# Designing a minibinder for an avian endostatin domain protein

The target was a collagenase NC10/endostatin domain-containing protein from Neognathae, possibly a single domain of it.

Target sequence: MGRGGQLSPDRPPCPSQRQTWVFRSKELMLRSGSSVPEGSLVYVQEGSNAFLRTPRGWSRLLVPCWEWGREGATMWLAPPNCSSALRLVALNVPLSGDMSGIRGADLQCYRQSQEARLYGTFRAFLSAPSQDLASIVKRTDRTLPIVNLKGQLLARSWSSLLQSQAGAAPRSPIYTFNGRNVLTDALWPRRLAWHGSTPRGGHAQRRDCQGWRSSGPGGGLAAPLGQGRLLAGRRHNCSEALVVLCVEVAFPYRHMW

Starting binder: MTFRSPSGRFTIIIDPIDGPADPEAARELRRILRAAARDGSPPEELADHLDRAVEEARRRGVRRALVIILDEDGRVLAAFLAEID

Here is the predicted structure of the unmutated complex.
């Protein structure tokens, strides 16, 4: 069986499929540059970074660790604790406005993420007097895409999520930690999510179910899901049991710092 | 900007940004994808589609962008900050 293959003089030597470029430190990688073929993916253990060997040196990759290997594609040097996106996940059951405050909501995000064996840190997608929702994702992560548990895009970035207009919504499902699609599942017949936030992610005074401690009078802001704007919506009775979202906000590798 | 491949298997989003960017990232990711295709990794169609999407963005004057690559199910295959030159 003939093939029309031609050697490309610009292509780096193809390493064996068993070969992995790994260095302990960035300094060692830099000193070894002449030994690493152009186009190689390289992992540096110190700091858990991936690099591309370029004609002029090295380029740091921002997205080394998505799930290519499970679907028949592999990113060779993706360490398990690198994140190329922030996950947005719903709690397994709807909650009223009485969540025992932000700390109670965060505790549920934590517990359910551990039950689902997720290695990220998840915080409640809520504003309260003690915190603006816009501030819970650190500045350096605000350009990462927001995805569901299957890695499907929900928003282009944290910043665009907060600034999105109606009608620009992603079509992807929003899943609970235990895998239910809140856009179609009967447990959430209204498909509404609490947030208590202004459109820019600040705290909406008196629209947060008394700091998420009341299922009675006072109301809370909630937005319809599936329409794109997670901070849109109107006041709802705090006795209603609605979707509570959790967003990934911490790097799972950072426990050593 | 959104660019769907002819087969529908890949979608590339190029979203202009103000942030820091790697001036070689798009070009070098393209080279990685082509090299990996010989090992049964992402198909050459994705590399070709990325080329076309980046060139169109360059023609429209986009200089810095968040680039997001999706599969047919909307899963993020890659996302990176790039300078388009």
């Amino acid at each position: 069986m003939g093939r029309g293959g031609q050697l490309s003089p610009d292509r780096p030597p193809c390493p064996s499929q068993r070969q992995t470029w790994v260095f302990r430190s960035k300094e060692l990688m830099l000193r070894s540059g002449s030994s690493v073929p152009e186009g190689s993916l390289v992992y540096v253990q110190e700091g858990s970074n991936a690099f591309l060997r370029t004609p002029r040196g090295w380029s740091r990759l921002l997205v080394p660790c998505w799930e290519w290997g499970r679907e028949g594609a592999t990113m060779w040097l993706a360490p398990p604790n690198c994140s190329s996106a922030l996950r947005l996940v719903a709690l397994n059951v709807p909650l009223s406005g009485d969540m025992s405050g932000i700390r109670g909501a965060d505790l549920q995000c934590y517990r359910q993420s551990q039950e689902a064996r997720l290695y990220g840190t998840f915080r409640a997608f809520l504003s309260a007097p003690s915190q603006d929702l816009a501030s819970i994702v650190k500045r350096t992560d605000r350009t990462l895409p927001i995805v569901n548990l299957k890695g499907q895009l929900l928003a282009r970035s944290w910043s665009s999520l907060l600034q999105s207009q109606a009608g620009a919504a992603p079509r992807s499902p929003i899943y609970t930690f235990n895998g239910r699609n809140v856009l179609t599942d009967a447990l959430w017949p209204r498909r509404l999510a609490w947030h208590g936030s202004t459109p820019r992610g600040g705290h909406a005074q008196r629209r947060d179910c008394q700091g998420w401690r009341s299922s009675g009078p006072g109301g809370g802001l909630a937005a319809p899901l599936g329409q794109g704007r997670l901070l849109a919506g109107r006041r709802h009775n705090c006795s209603e049991a609605l979707v509570v979202l959790c967003v990934e906000v911490a790097f799972p590798y950072r426990h050593m710092w | 900007m959104t660019f769907r491949s002819p087969s529908g298997r890949f979608t590339i989003i190029i979203d202009p940004i103000d942030g820091p960017a790697d001036p070689e990232a798009a070009r070098e990711l393209r080279r990685i994808l082509r090299a990996a295709a010989r090992d049964g990794s992402p198909p050459e169609e994705l590399a070709d589609h990325l080329d076309r999407a980046v060139e169109e963005a360059r023609r429209r004057g986009v200089r810095r962008a968040l680039v997001i690559i999706l599969d047919e199910d909307g899963r993020v295959l890659a996302a990176f900050l790039a300078e388009i030159d």

All structures and binding effects here were computed rather than measured, and they could be mistaken.

## The binder's loops and third strand

The first variant was D39P, and as far as binding the target went, it was predicted to be detrimental. D39 sat in a binder loop and had no lasting contact with the target, while the proline version could not be placed reliably. Proline removes a negative charge and restricts the backbone, so it may have disturbed the loop, but the contacts offered no explanation. The starting design remained the reference.

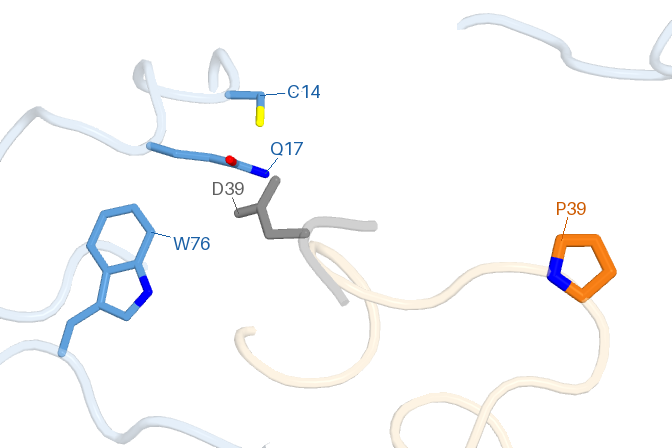
D39P laid onto the earlier pose near target C14, Q17 and W76, with the old side chain in gray, the new one in orange and target residues in blue. These views use one predicted model apiece and draw its polar contacts as dashes; the description keeps to bonds found in a majority of the models.

Engineered into the reference, V76M loosened predicted binding. The binder's V76, in the loop leading into strand 4, rested against target V147 and L153 and formed a backbone hydrogen bond with target G151. With methionine, no trustworthy pose emerged. A long, flexible side chain may fit this hydrophobic patch less well than compact valine, which was kept.

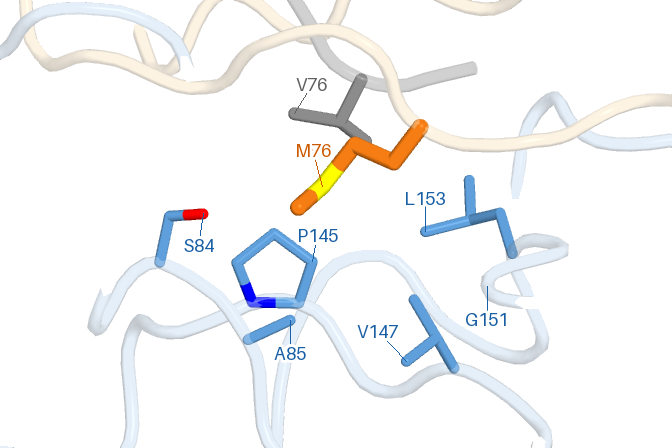
V76M with target S84, A85, P145, V147, G151 and L153.

Introduced into strand 3 of the binder, I68Y gave a predicted affinity that was roughly conserved. Isoleucine had lain against target R156, whose side chain has a nonpolar stem beneath its charged tip. An aromatic ring can also stack on arginine, but the variant's pose was too uncertain to show whether tyrosine did so. The change was not carried forward.

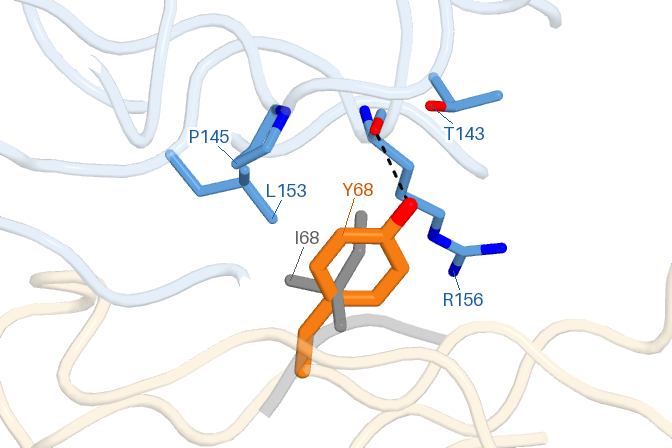
I68Y with target T143, P145, L153 and R156.

The V76I form of the binder was expected to grip the target less tightly. Isoleucine keeps valine's branched shape and adds just one carbon, yet valine's contacts with target V147, L153 and G151 again gave way to an unreliable pose. Together with V76M, this suggested a snug site where extra bulk might disturb the backbone hydrogen bond. The reference stayed as it was.

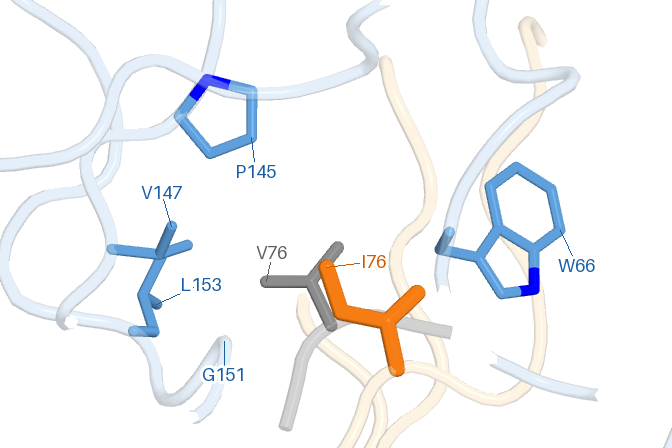
V76I laid onto the earlier pose, with target W66, P145, V147, G151 and L153.

## Strand 4 and the binder's loops

Under A79S, predicted affinity for the target went up sharply. Alanine, on the binder's strand 4, had packed against target P145, and serine did the same. The binder shifted, however, and T2 on its first strand gained a hydrogen bond to target R156. Serine stays small while adding a hydroxyl, and it may have favored this new seating, although its own contacts did not explain so large a gain. A79S became the new reference.

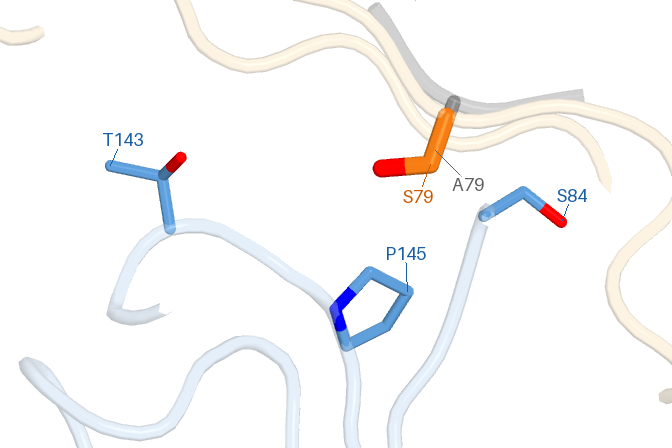
A79S with target S84, T143 and P145, the old binder laid onto the new pose.

As far as predicted binding went, G19E was about neutral. The glycine, in a binder loop, had no regular partner on the target, and glutamate only grazed target T143. The pose moved, bringing binder L33 and P43 against target W68. These additions brought no clear net benefit, and the change was set aside.

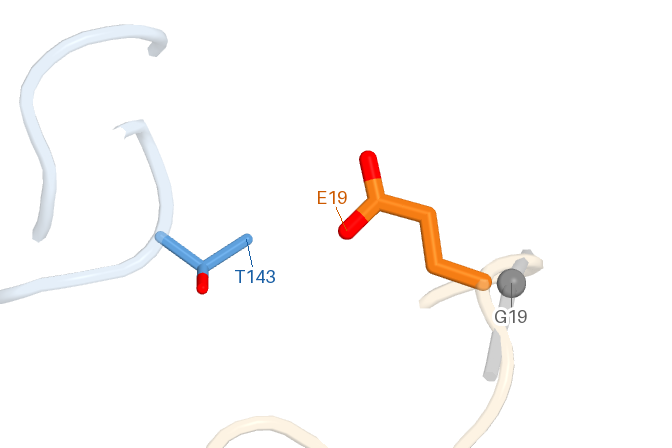
G19E beside target T143, the old binder laid onto the new pose.

Built into the reference, R75W greatly weakened binding in the prediction. This binder loop arginine had donated a hydrogen bond to the backbone of target K150 and lain along target G151 and Q152. The tryptophan variant had no dependable pose. Arginine's flexible chain can follow a loop and reach a backbone carbonyl with its tip, which a broad, rigid ring probably could not reproduce. Arginine stayed.

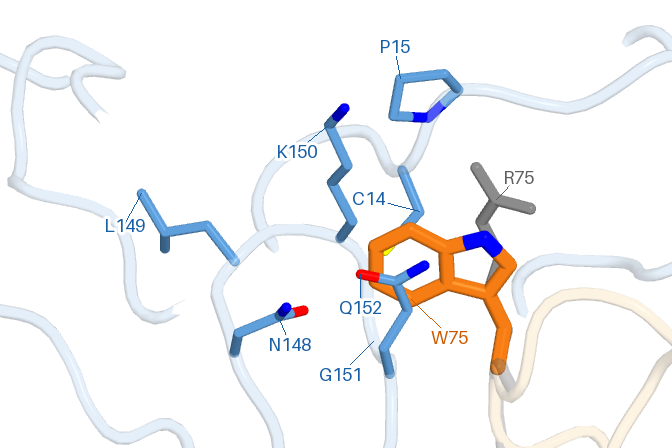
R75W laid onto the earlier pose, with target C14, P15, N148, L149, K150, G151 and Q152.

With R9T in the binder, computed affinity was compromised. Neither residue at this loop position touched the target consistently, so no direct contact accounted for the drop. The binder shifted, setting its F10 and P42 against target W68 and its L33 against target W66, while its T2 lost the hydrogen bond to target R156. The extra packing did not add up to a better design, and R9 was retained.

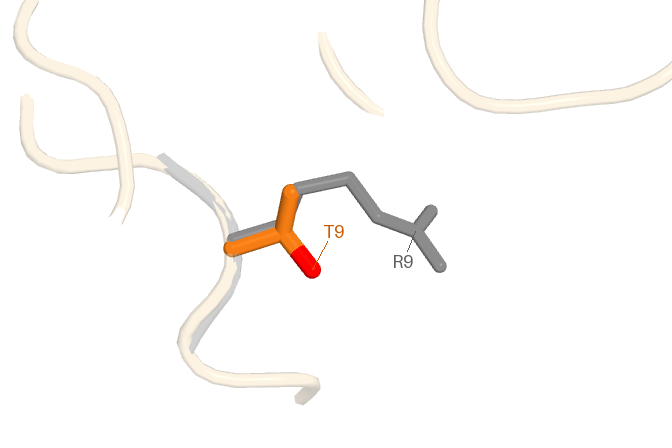
R9T, the old binder laid onto the new pose, with no target residue close enough to be drawn.

The L77F form of the binder was predicted to hold the target less tightly. In the reference, this strand 4 leucine made no persistent target contact, whereas phenylalanine reached target W66 and E67. As the pose adjusted, binder S79 gained a hydrogen bond to the backbone of target S84, but binder T2 lost its bond to target R156. Accommodating the larger ring may have cost more than the new contacts returned, and the change was dropped.

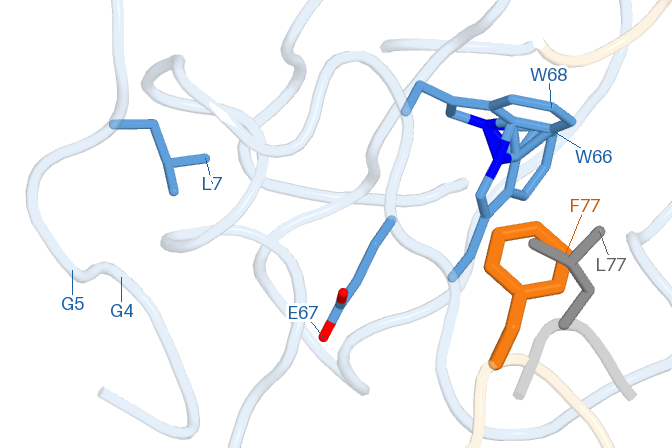
L77F with target G4, G5, L7, W66, E67 and W68.

## Helix 1 and strands 3 and 4

Under L29S, modelled affinity fell steeply. L29, on the binder's helix 1, had no stable target contact in the reference. Serine only brushed target V63, and the whole binder took up a different pose. Since no direct contact of the leucine was lost, one possible reading is that its hydrophobic bulk helped hold the helix in place. The reference kept its leucine.

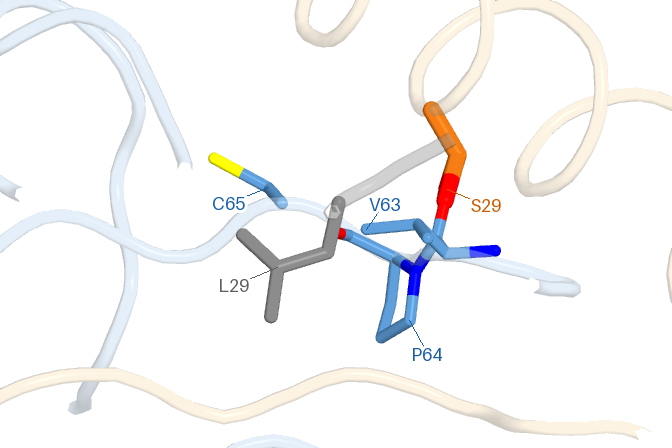
L29S with target V63, P64 and C65, the old binder laid onto the new pose.

For binding to the target, A25V came out roughly neutral in the prediction. Alanine, one turn earlier on the same helix, had made no steady contact, while the larger valine reached target W66. In the shifted pose, binder F10 and L33 met target W68, and binder L29 met the target's L77. The hydrogen bond from binder T2 to target R156 disappeared, so gains and losses may have cancelled. A25V was not adopted.

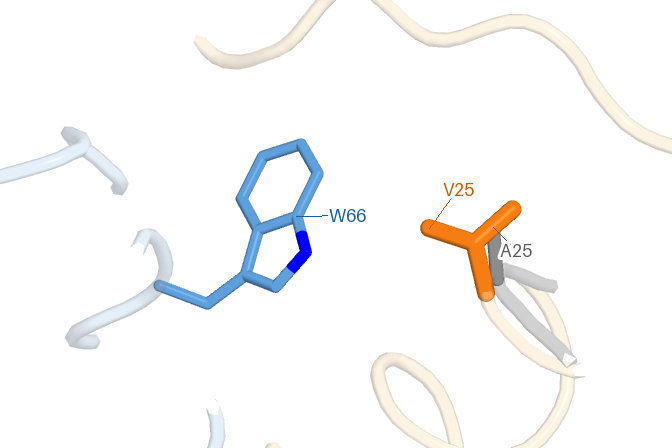
A25V beside target W66, the old binder laid onto the new pose.

Engineered into the reference, L66N tightened predicted binding. The leucine, on the binder's strand 3, had made only glancing contact with target T143, R156 and S157. Asparagine formed a hydrogen bond to the backbone of T143, and its amide probably suited these polar surroundings better than a loosely packed hydrocarbon.

The pose also shifted. Binder F10 settled against target M75, and binder L33 and P42 against target W68, while binder D15 lost its packing on target R156. The gain may therefore have reflected both the new bond and the new seating. L66N joined A79S in the reference.

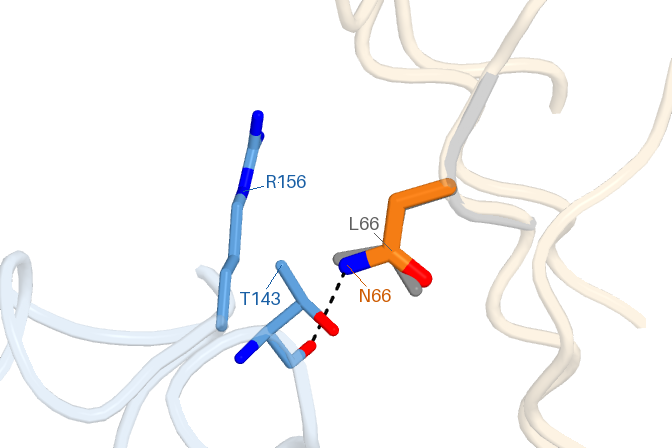
L66N with target T143 and R156, the old binder laid onto the new pose.

Introduced into this binder, L29K gave a predicted affinity that was severely compromised. By now the helix 1 leucine was nestled against target W66 and L77, whereas lysine made only a faint contact with target L62. The binder moved, losing the contacts of its F10 with target M75 and its P43 with target W68. Serine and lysine differ greatly in size but are both polar, so their shared outcome suggested that this position needs a hydrophobic side chain. Leucine was kept.

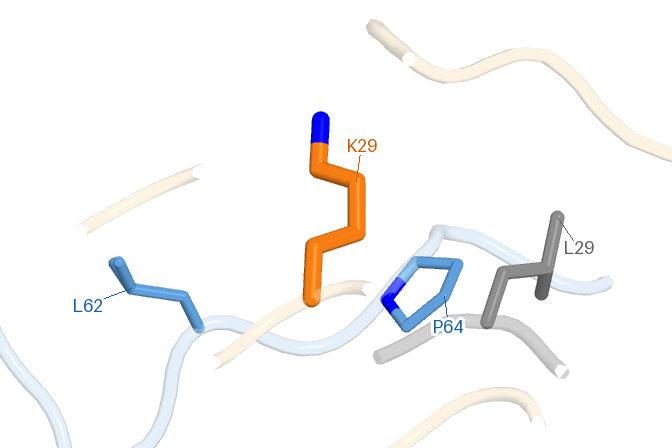
L29K with target L62 and P64, the old binder laid onto the new pose.

The A78N form of the binder was expected to grip the target about as tightly as the reference. Alanine, on strand 4, had only skimmed the target's L77. Asparagine made a hydrogen bond to the backbone of target L62, but with the binder in a different pose, so this was not simply a bond added to the existing interface. The change was left out.

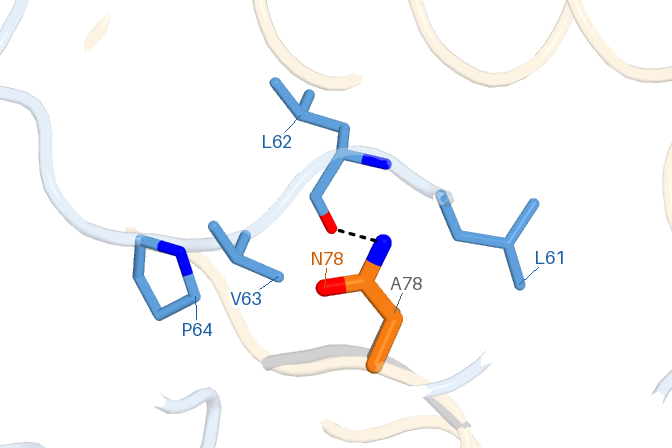
A78N with target L61, L62, V63 and P64, the old binder laid onto the new pose.

## The whole interface

The best design overall carried L66N/A79S. It was predicted to bind far better than the starting design, with a confidently modelled interface.

Final binder: MTFRSPSGRFTIIIDPIDGPADPEAARELRRILRAAARDGSPPEELADHLDRAVEEARRRGVRRANVIILDEDGRVLASFLAEID

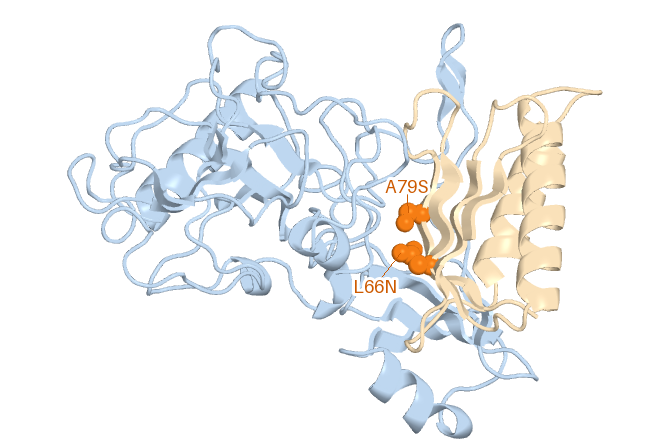
The final complex, with the target in pale blue, the binder in pale orange and the side chains that differ from the start as orange spheres.

The predictions favored a binder that followed the target's G151 to L153 loop closely. Binder D73, G74 and V76 hydrogen-bonded to it through their backbones, while V76 packed against target P145, V147 and L153, and binder L70 also covered L153. Valine was preferred at binder position 76 over larger hydrophobic residues. Arginine was strongly preferred over tryptophan at position 75, where it finally lay against target G151 and bonded to the backbone of target M75.

Near target P145 and T143, the predictions favored modestly sized polar side chains: serine at binder position 79 and asparagine at 66. Target R156 took a mixture of partners, with a hydrogen bond from binder T2, a salt bridge from D15, and nonpolar packing from I13 and I68.

The target's W66, W68, M75 and L77 were covered mainly by hydrophobic residues, including binder F10, L29, I32, L33, P42, P43, L77 and F80. Of these, L29 had the clearest support, as both polar replacements carried large predicted penalties.

The predictions also argued against phenylalanine at binder position 77, proline at 39 and threonine at 9, although none of the residues they replaced had a steady target contact at the time. New contacts alone were no guarantee of progress. What the predictions favored was small polar changes near target T143 and P145, with the binder's V76, R75 and L29 left intact.